# A helical minibinder for methyl-accepting chemotaxis protein IV

A single phenylalanine is the only aromatic residue in this site on methyl-accepting chemotaxis protein IV from *Roseburia intestinalis*. Around it lies a long helical surface of mostly aliphatic side chains, with a few glutamates. All structures here were modeled, so every effect on binding is a prediction and not a measurement.

Target sequence, possibly one domain of the protein: MEDSKKQMAQMREAMDKIQESSKQVVGVIKAIKDIASQTNILSLNASIEAARAGEAGKGFAVVAGEIGGLADESADAVNTTRNLINVSLDEIEKGNTIVNDVIASLDNAVERVRIANGMIQETAQVADVQMKSIDQIRDGIRDMSQVVSDNSAMAEETSATSEELAAQSVTLNELVQKFELE

Starting binder, 66 residues: PPPSPEELREFYERLRRMSELFAELQDAFRRGPGSPEYREIIRRFAAVAEADGDYEFAERLLRALS

Modelled complex:
Amino acid sequence: MEDSKKQMAQMREAMDKIQESSKQVVGVIKAIKDIASQTNILSLNASIEAARAGEAGKGFAVVAGEIGGLADESADAVNTTRNLINVSLDEIEKGNTIVNDVIASLDNAVERVRIANGMIQETAQVADVQMKSIDQIRDGIRDMSQVVSDNSAMAEETSATSEELAAQSVTLNELVQKFELE
Amino acid sequence: PPPSPEELREFYERLRRMSELFAELQDAFRRGPGSPEYREIIRRFAAVAEADGDYEFAERLLRALS
């Protein structure tokens, strides 16, 4: 999580550097456009002056024409470059928004992990209580086993007593029959 | 990809130098077309064009002096 946030901060820093460089380019482009416009006006005035001078202005007219053409070409190239830079600046702003959204999502994920860790700790406490309850159940089962053992001993004693009583009953019956005879 | 700020500053300085030299040429022309001063400024203009790699423009300038 911290490595991802560090990477996002590095990405933002890189994007800020590109934005700053792009703004410097926009400033230079504006200066070039201004001097190109000024140069174009000067070349138009010079062309008029050259035309008025006739043959004496021939070389001056050549310079004025070429300078005016250069100014026009420069203005066109600057406008094209400015449009490309503006698209780039728009994309950088969109990238910064995405970076901020990713950082917010990472912060949310860290909070959810903290909550999950708290729930795990609570579950461990419940498990400990359950283990103590199981110990009590085990002790109860041991007591029941003793009762079953005691009952089994008592059943054996009762069975032995019943056999003894059955034997005494036979003896008594035999004695009774001896006195009736004859 | 867009040109670097350094490339654009170099282009700006080239354009500014040519504009200044052109203004000097205009002043010399107003003082006397065909004068030694005017002709020297045209030669300086041709040298700048050659340094920028615009040999056709430089050649046309030198031809105009003839």
């Amino acid at each position: 999580m911290e490595d991802s946030k560090k990477q996002m901060a590095q990405m933002r820093e890189a994007m800020d550097k590109i934005q700053e460089s792009s703004k410097q380019v926009v400033g230079v482009i504006k200066a070039i456009k201004d001097i190109a416009s000024q140069t174009n006006i000067l070349s138009l005035n010079a062309s008029i002056e050259a035309a008025r001078a006739g043959e004496a202005g021939k070389g001056f007219a050549v310079v004025a024409g070429e300078i005016g053409g250069l100014a026009d070409e420069s203005a066109d190239a600057v406008n094209t470059t400015r449009n490309l830079i503006n698209v780039s600046l728009d994309e950088i702003e969109k990238g910064n928004t995405i970076v901020n959204d990713v950082i917010a999502s990472l912060d949310n994920a860290v909070e959810r992990v903290r909550i999950a860790n708290g729930m795990i700790q609570e579950t461990a406490q419940v498990a400990d209580v359950q283990m103590k309850s199981i110990d009590q159940i085990r002790d109860g089962i041991r007591d029941m086993s003793q009762v079953v053992s005691d009952n089994s001993a008592m059943a054996e004693e009762t069975s032995a007593t019943s056999e003894e009583l059955a034997a005494q009953s036979v003896t008594l019956n035999e004695l009774v029959q001896k006195f009736e005879l004859e | 990809p867009p040109p670097s700020p350094e490339e654009l500053r170099e282009f700006y300085e080239r354009l500014r130098r040519m504009s200044e030299l052109f203004a000097e040429l205009q002043d010399a022309f107003r003082r006397g077309p065909g004068s030694p001063e005017y002709r020297e400024i045209i030669r300086r203009f041709a040298a700048v064009a050659e340094a920028d790699g615009d040999y056709e423009f430089a050649e046309r300038l030198l031809r105009a002096l003839s």

The binder's first helix ran along the site, with its second and third helices near the target's Phe60, Val63 and Glu66. Every edit was made in the binder, and each variant was compared with the reference, the best design up to that point.

## The aromatic residues around the target's Phe60

Per the model, phenylalanine in place of Tyr12, methionine in place of Phe29 and arginine in place of Tyr38 probably lowered affinity. In the reference, Tyr12 of helix 1 covered the target's Ala31, Ile32 and Ile35. Further along, Phe29 lay against the target's Glu49, Ala53, Gly57 and Phe60, while Tyr38 of helix 2 hydrogen-bonded to the target's Phe60 backbone. The variant had no reliable pose, so the cost of losing two rings here could only be guessed.

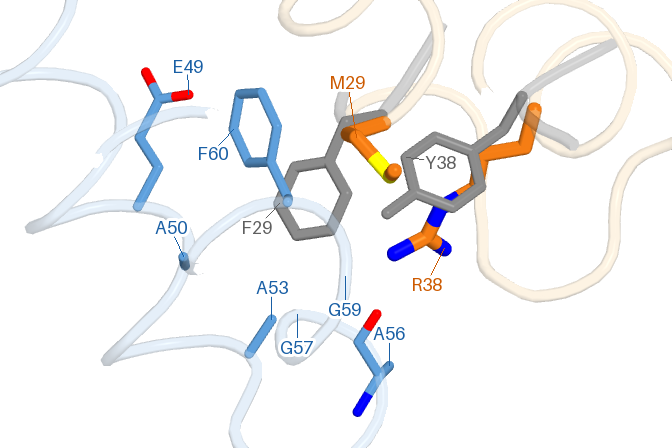
Methionine in place of Phe29 and arginine in place of Tyr38, overlaid on the reference pose near the target's Ala53 and Phe60, with old side chains gray, new ones orange and target residues blue. Only one of the repeated predictions is pictured each time, with dashes for its possible hydrogen bonds; the discussion ignores those that don't recur across predictions.

Tryptophan in place of Phe22, leucine in place of Pro33 and tryptophan in place of Phe45 amounted to a predicted loss for binding. Phe22, on helix 1, had nestled among the target's Leu42, Ser43, Ala46, Phe60, Val63, Ala64 and Ile67. The loop residue Pro33 had touched the target's Ala56, and Phe45 of helix 2 its Val63 and Ile67. No dependable pose emerged, perhaps because the larger indole rings lacked room.

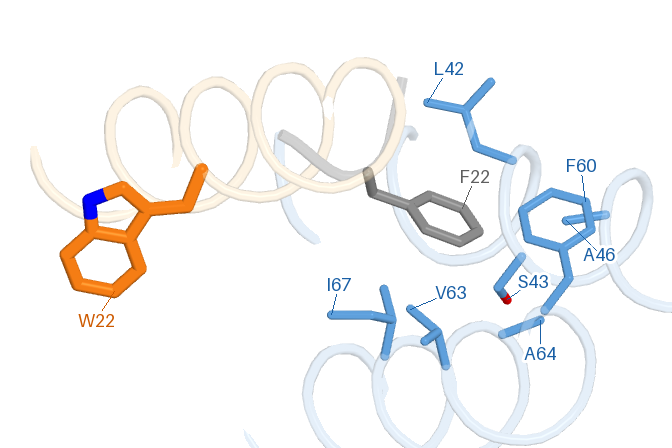
Tryptophan in place of Phe22, overlaid on the reference pose among the target's Leu42, Ala46, Phe60 and Ile67.

## The aliphatic strip around the target's Ile32

With phenylalanine in place of Leu8 and glutamate in place of Arg16, modeled binding dropped. On helix 1, Leu8 had fitted among the target's Val25, Val28, Ile29 and Ile32, and Arg16 had rested on its Ile35. The model could not place this variant with confidence. A rigid ring may have suited that branched surface poorly, though the charge reversal could also have been responsible.

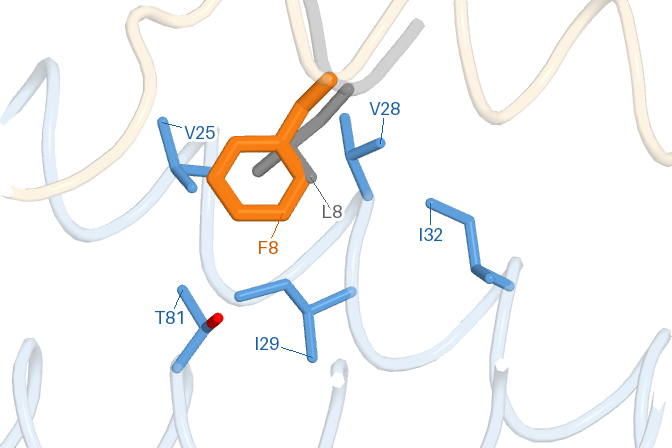
Phenylalanine in place of Leu8, beside the target's Val25, Val28, Ile29 and Ile32.

Phenylalanine in place of Tyr12 and tyrosine in place of Phe45 probably reduced affinity, according to the model. The first edit removed a hydroxyl near the target's Ala31 and Ile35. The second added one by its nonpolar Val63 and Ile67, where burying a polar group could be costly. The pose was again uncertain, leaving the two effects unresolved.

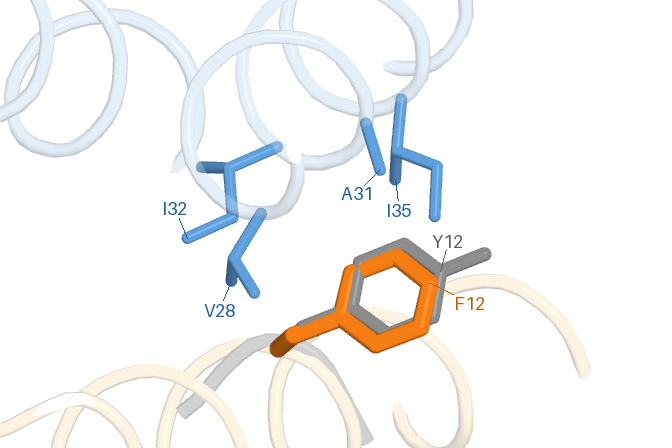
Phenylalanine in place of Tyr12, beside the target's Ala31, Ile32 and Ile35.

Tyrosine in place of Leu8 and methionine in place of Leu15 registered as a computed loss. Leu15, also on helix 1, had contacted the target's Ile35, Ala36 and Leu70. Like the earlier variant with a ring at binder position 8, this one had no trustworthy pose, suggesting that the target's valines and isoleucines accommodated leucine more easily.

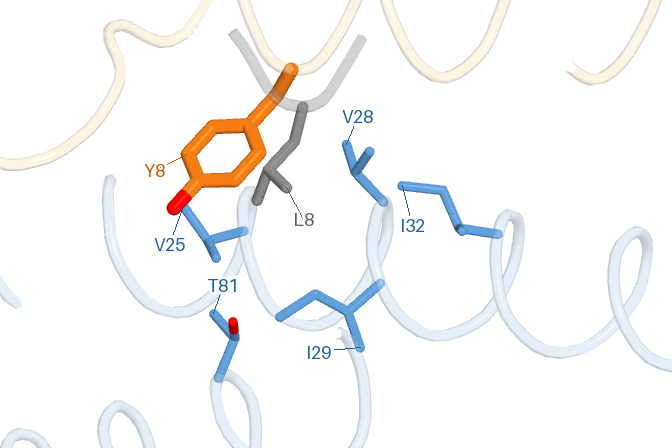
Tyrosine in place of Leu8, overlaid on the reference pose by the target's Val25, Val28, Ile29 and Ile32.

With leucine in place of Pro5 and valine in place of Met18, predicted binding rose sharply. At the start of helix 1, Pro5 had reached only the target's Val25, whereas leucine also reached Gln24. Val18, like the methionine before it, merely grazed the target's Ile67 and Leu70. The binder's Gln26 gained contact with the target's Ala46, and its Leu8 left the target's Val28. Leucine's longer nonpolar reach was a plausible contributor, but these small shifts hardly explained so large a gain. This variant became the reference.

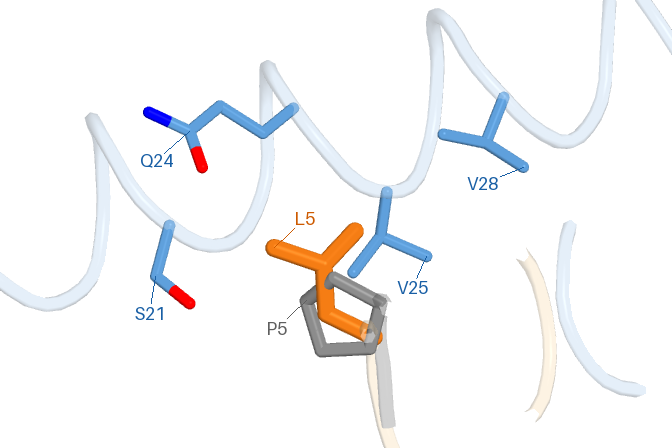
Leucine in place of Pro5, beside the target's Gln24 and Val25.

Per the model, asparagine in place of Leu5 and leucine in place of both Phe11 and Tyr12 probably weakened binding. Asn5 kept the target's Val25 but lost Gln24. Leu11 kept the target's Ile32 but lost Ser74, and Leu12 traded its Ile35 for Val28. Neighboring contacts shifted too, with the binder's Pro3 leaving the target's Thr81. The new side chains seemed to cover the strip less well.

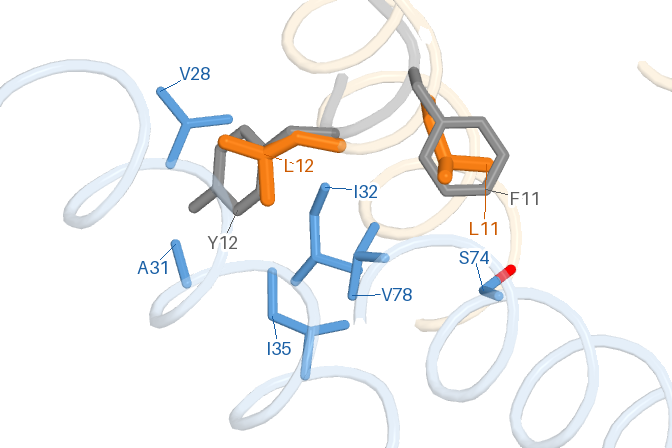
Leucine in place of Phe11 and Tyr12, near the target's Val28, Ile32, Ile35 and Ser74.

## The target's Glu66 and the middle of the site

Lysine in place of Arg16, glutamate in place of Phe57 and isoleucine in place of Leu61 made for a large predicted loss. Lys16 leaned more closely on the target's Ile35. On helix 3, Phe57 had covered the target's Glu66 and Ile67, whereas Glu57 brought a negative charge close to that glutamate. Ile61 only brushed the target's Val63, which leucine had packed against. Charge repulsion and looser packing were the likely causes.

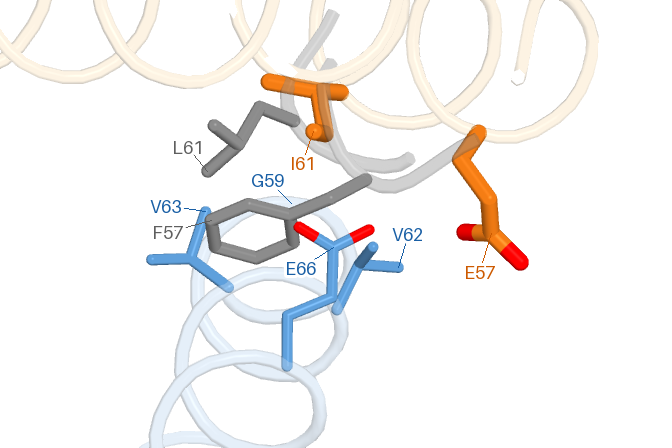
Glutamate in place of Phe57 and isoleucine in place of Leu61 near the target's Val63 and Glu66, with the old binder overlaid on the new pose.

With glutamate in place of Pro3 and leucine in place of Val18, modeled binding fell steeply. Pro3, in the N-terminal loop, had rested on the target's Thr81, but glutamate found no lasting partner. Leu18 only skimmed the target's Leu70. The binder's Phe22 also lost the target's Phe60, and its Leu8 lost the target's Val25, hinting that helix 1 had settled differently.

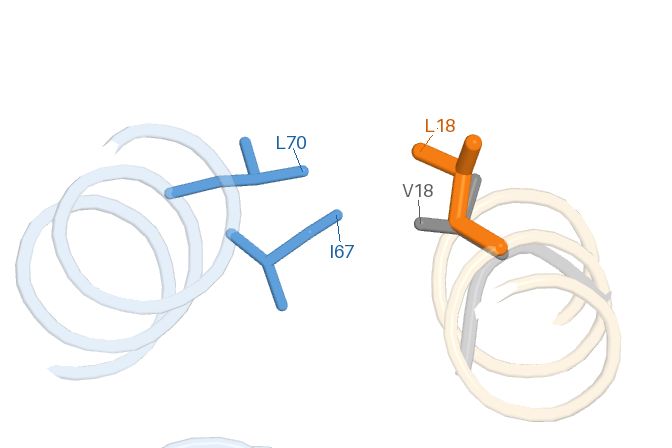
Leucine in place of Val18, near the target's Ile67 and Leu70.

Tyrosine in place of Leu15 and leucine in place of Arg30 probably lowered affinity greatly, by the model's account. Leu15 had sat among the target's Ile35, Ala36, Leu70 and Ser74, possibly too tight a space for tyrosine. Late in helix 1, Arg30 had formed a salt bridge with the target's Glu49, which leucine cannot do. No credible pose was available to show which mattered.

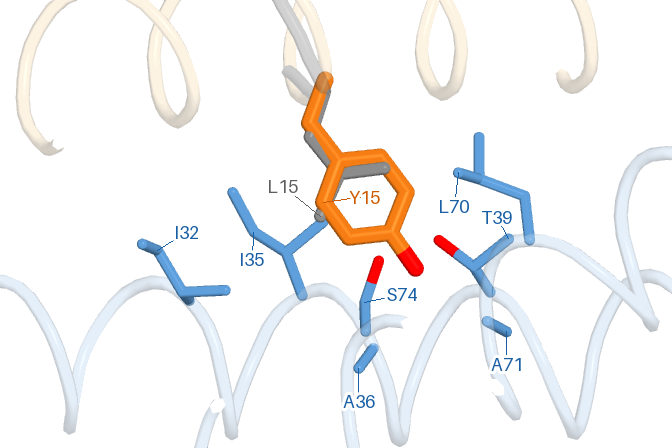
Tyrosine in place of Leu15, among the target's Ile35, Ala36, Leu70 and Ser74.

Lysine in place of both Arg16 and Arg60 was a predicted gain for binding. Lys16 touched the target's Ile35 as lightly as arginine had. On helix 3, Lys60 retained both the packing and the salt bridge with the target's Glu66. The unchanged contacts did not explain the improvement. Both lysines were carried into the new reference.

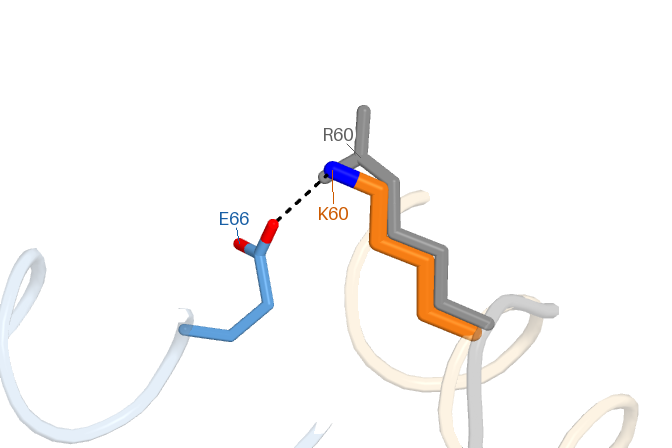
Lysine in place of the binder's Arg60, beside the target's Glu66.

## The patch from the target's Leu42 to Glu66

With methionine in place of Val18, phenylalanine in place of Gln26 and asparagine in place of Ala64, computed binding rose. The restored Met18 packed against the target's Leu70. On helix 1, Phe26 gave up glutamine's hydrogen bond to the target's Glu49 but added Leu42 and Asn45 to its contacts with Ala46, Glu49 and Phe60. On helix 3, Ala64 had simply touched the target's Gly59, whereas Asn64 also hydrogen-bonded to the backbone of Gly59 and Phe60. Together these gains apparently outweighed the loss of the salt bridge from the binder's Arg30. All three edits entered the reference.

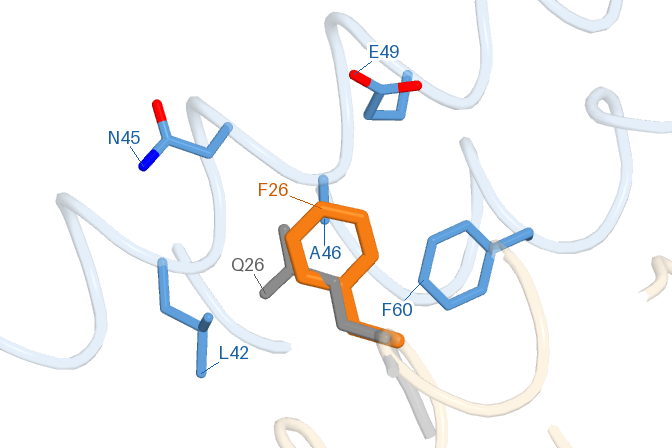
Phenylalanine in place of Gln26, among the target's Leu42, Asn45, Ala46, Glu49 and Phe60.

Per the model, serine in place of Arg9, valine in place of Tyr12 and isoleucine in place of Phe26 probably cut affinity severely. Ser9 lost arginine's contact with the target's Val28, Val12 held only its Ile32, and Ile26 no longer reached its Asn45 or Glu49. Each edit shrank a helix 1 side chain, and the reduced coverage likely outweighed a few new contacts nearby.

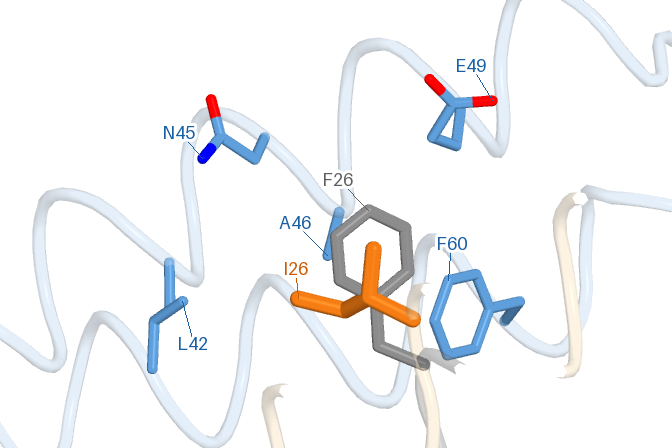
Isoleucine in place of Phe26, near the target's Leu42, Ala46 and Phe60.

Phenylalanine in place of Arg9, isoleucine in place of Leu25 and histidine in place of Lys60 came out as a heavy modeled loss. Phe9 scarcely met the target's Val28, while Ile25 of helix 1 kept leucine's contact with the target's Phe60. His60, shorter and usually neutral, offered the target's Glu66 a hydrogen bond instead of a salt bridge. The binder's Asn64 also lost one backbone hydrogen bond, so weaker polar anchoring of helix 3 may have contributed.

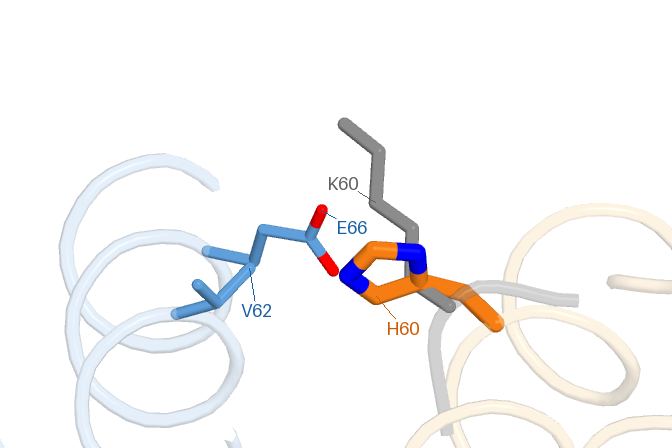
Histidine in place of the binder's Lys60, near the target's Val62 and Glu66.

With tyrosine in place of Phe22 and asparagine in place of Phe57, predicted binding dropped sharply. Tyr22 added a hydroxyl at the largely nonpolar pocket lined by the target's Leu42, Ala46 and Ile67. Asn57 removed the ring that had covered the target's Val63, Glu66 and Ile67. Either could have hurt, and no convincing pose was found.

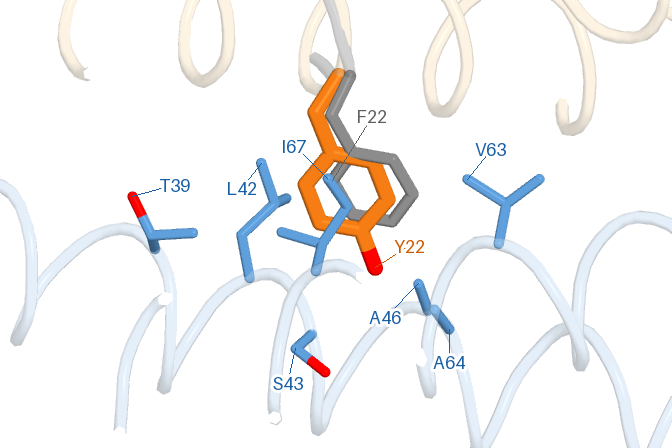
Tyrosine in place of Phe22, among the target's Leu42, Ser43, Ala46 and Ile67.

## The whole interface

The best design carried Leu5, Lys16, Phe26, Lys60 and Asn64 as its changes from the start. It was predicted to bind far better than the starting binder, with a confidently modeled interface.

Final binder: PPPSLEELREFYERLKRMSELFAELFDAFRRGPGSPEYREIIRRFAAVAEADGDYEFAEKLLRNLS

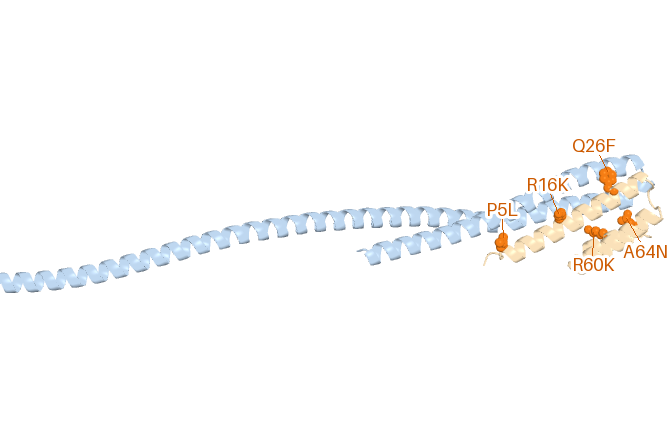
The final complex, with the target pale blue, the binder pale orange and side chains that differ from the start as orange spheres.

Because edits always came in groups, preferences at single positions remained inferences. The predictions favored a long hydrophobic face on helix 1, with the binder's Phe22 in the central pocket and its Phe26, Phe29 and Tyr38 around the target's Phe60. Along the aliphatic strip, they favored leucines at binder positions 5, 8 and 15, rings at 11 and 12, and Pro3 against the target's Thr81. On helix 3, they favored Phe57 over the target's Val63 and Ile67, lysine at 60 to pair with its Glu66, and asparagine at 64 to reach its backbone.

The predictions argued against rings at binder positions 8 and 15, larger or hydroxylated rings at 22 and 45, smaller side chains at 12 and 26, and negative charge beside the target's Glu66.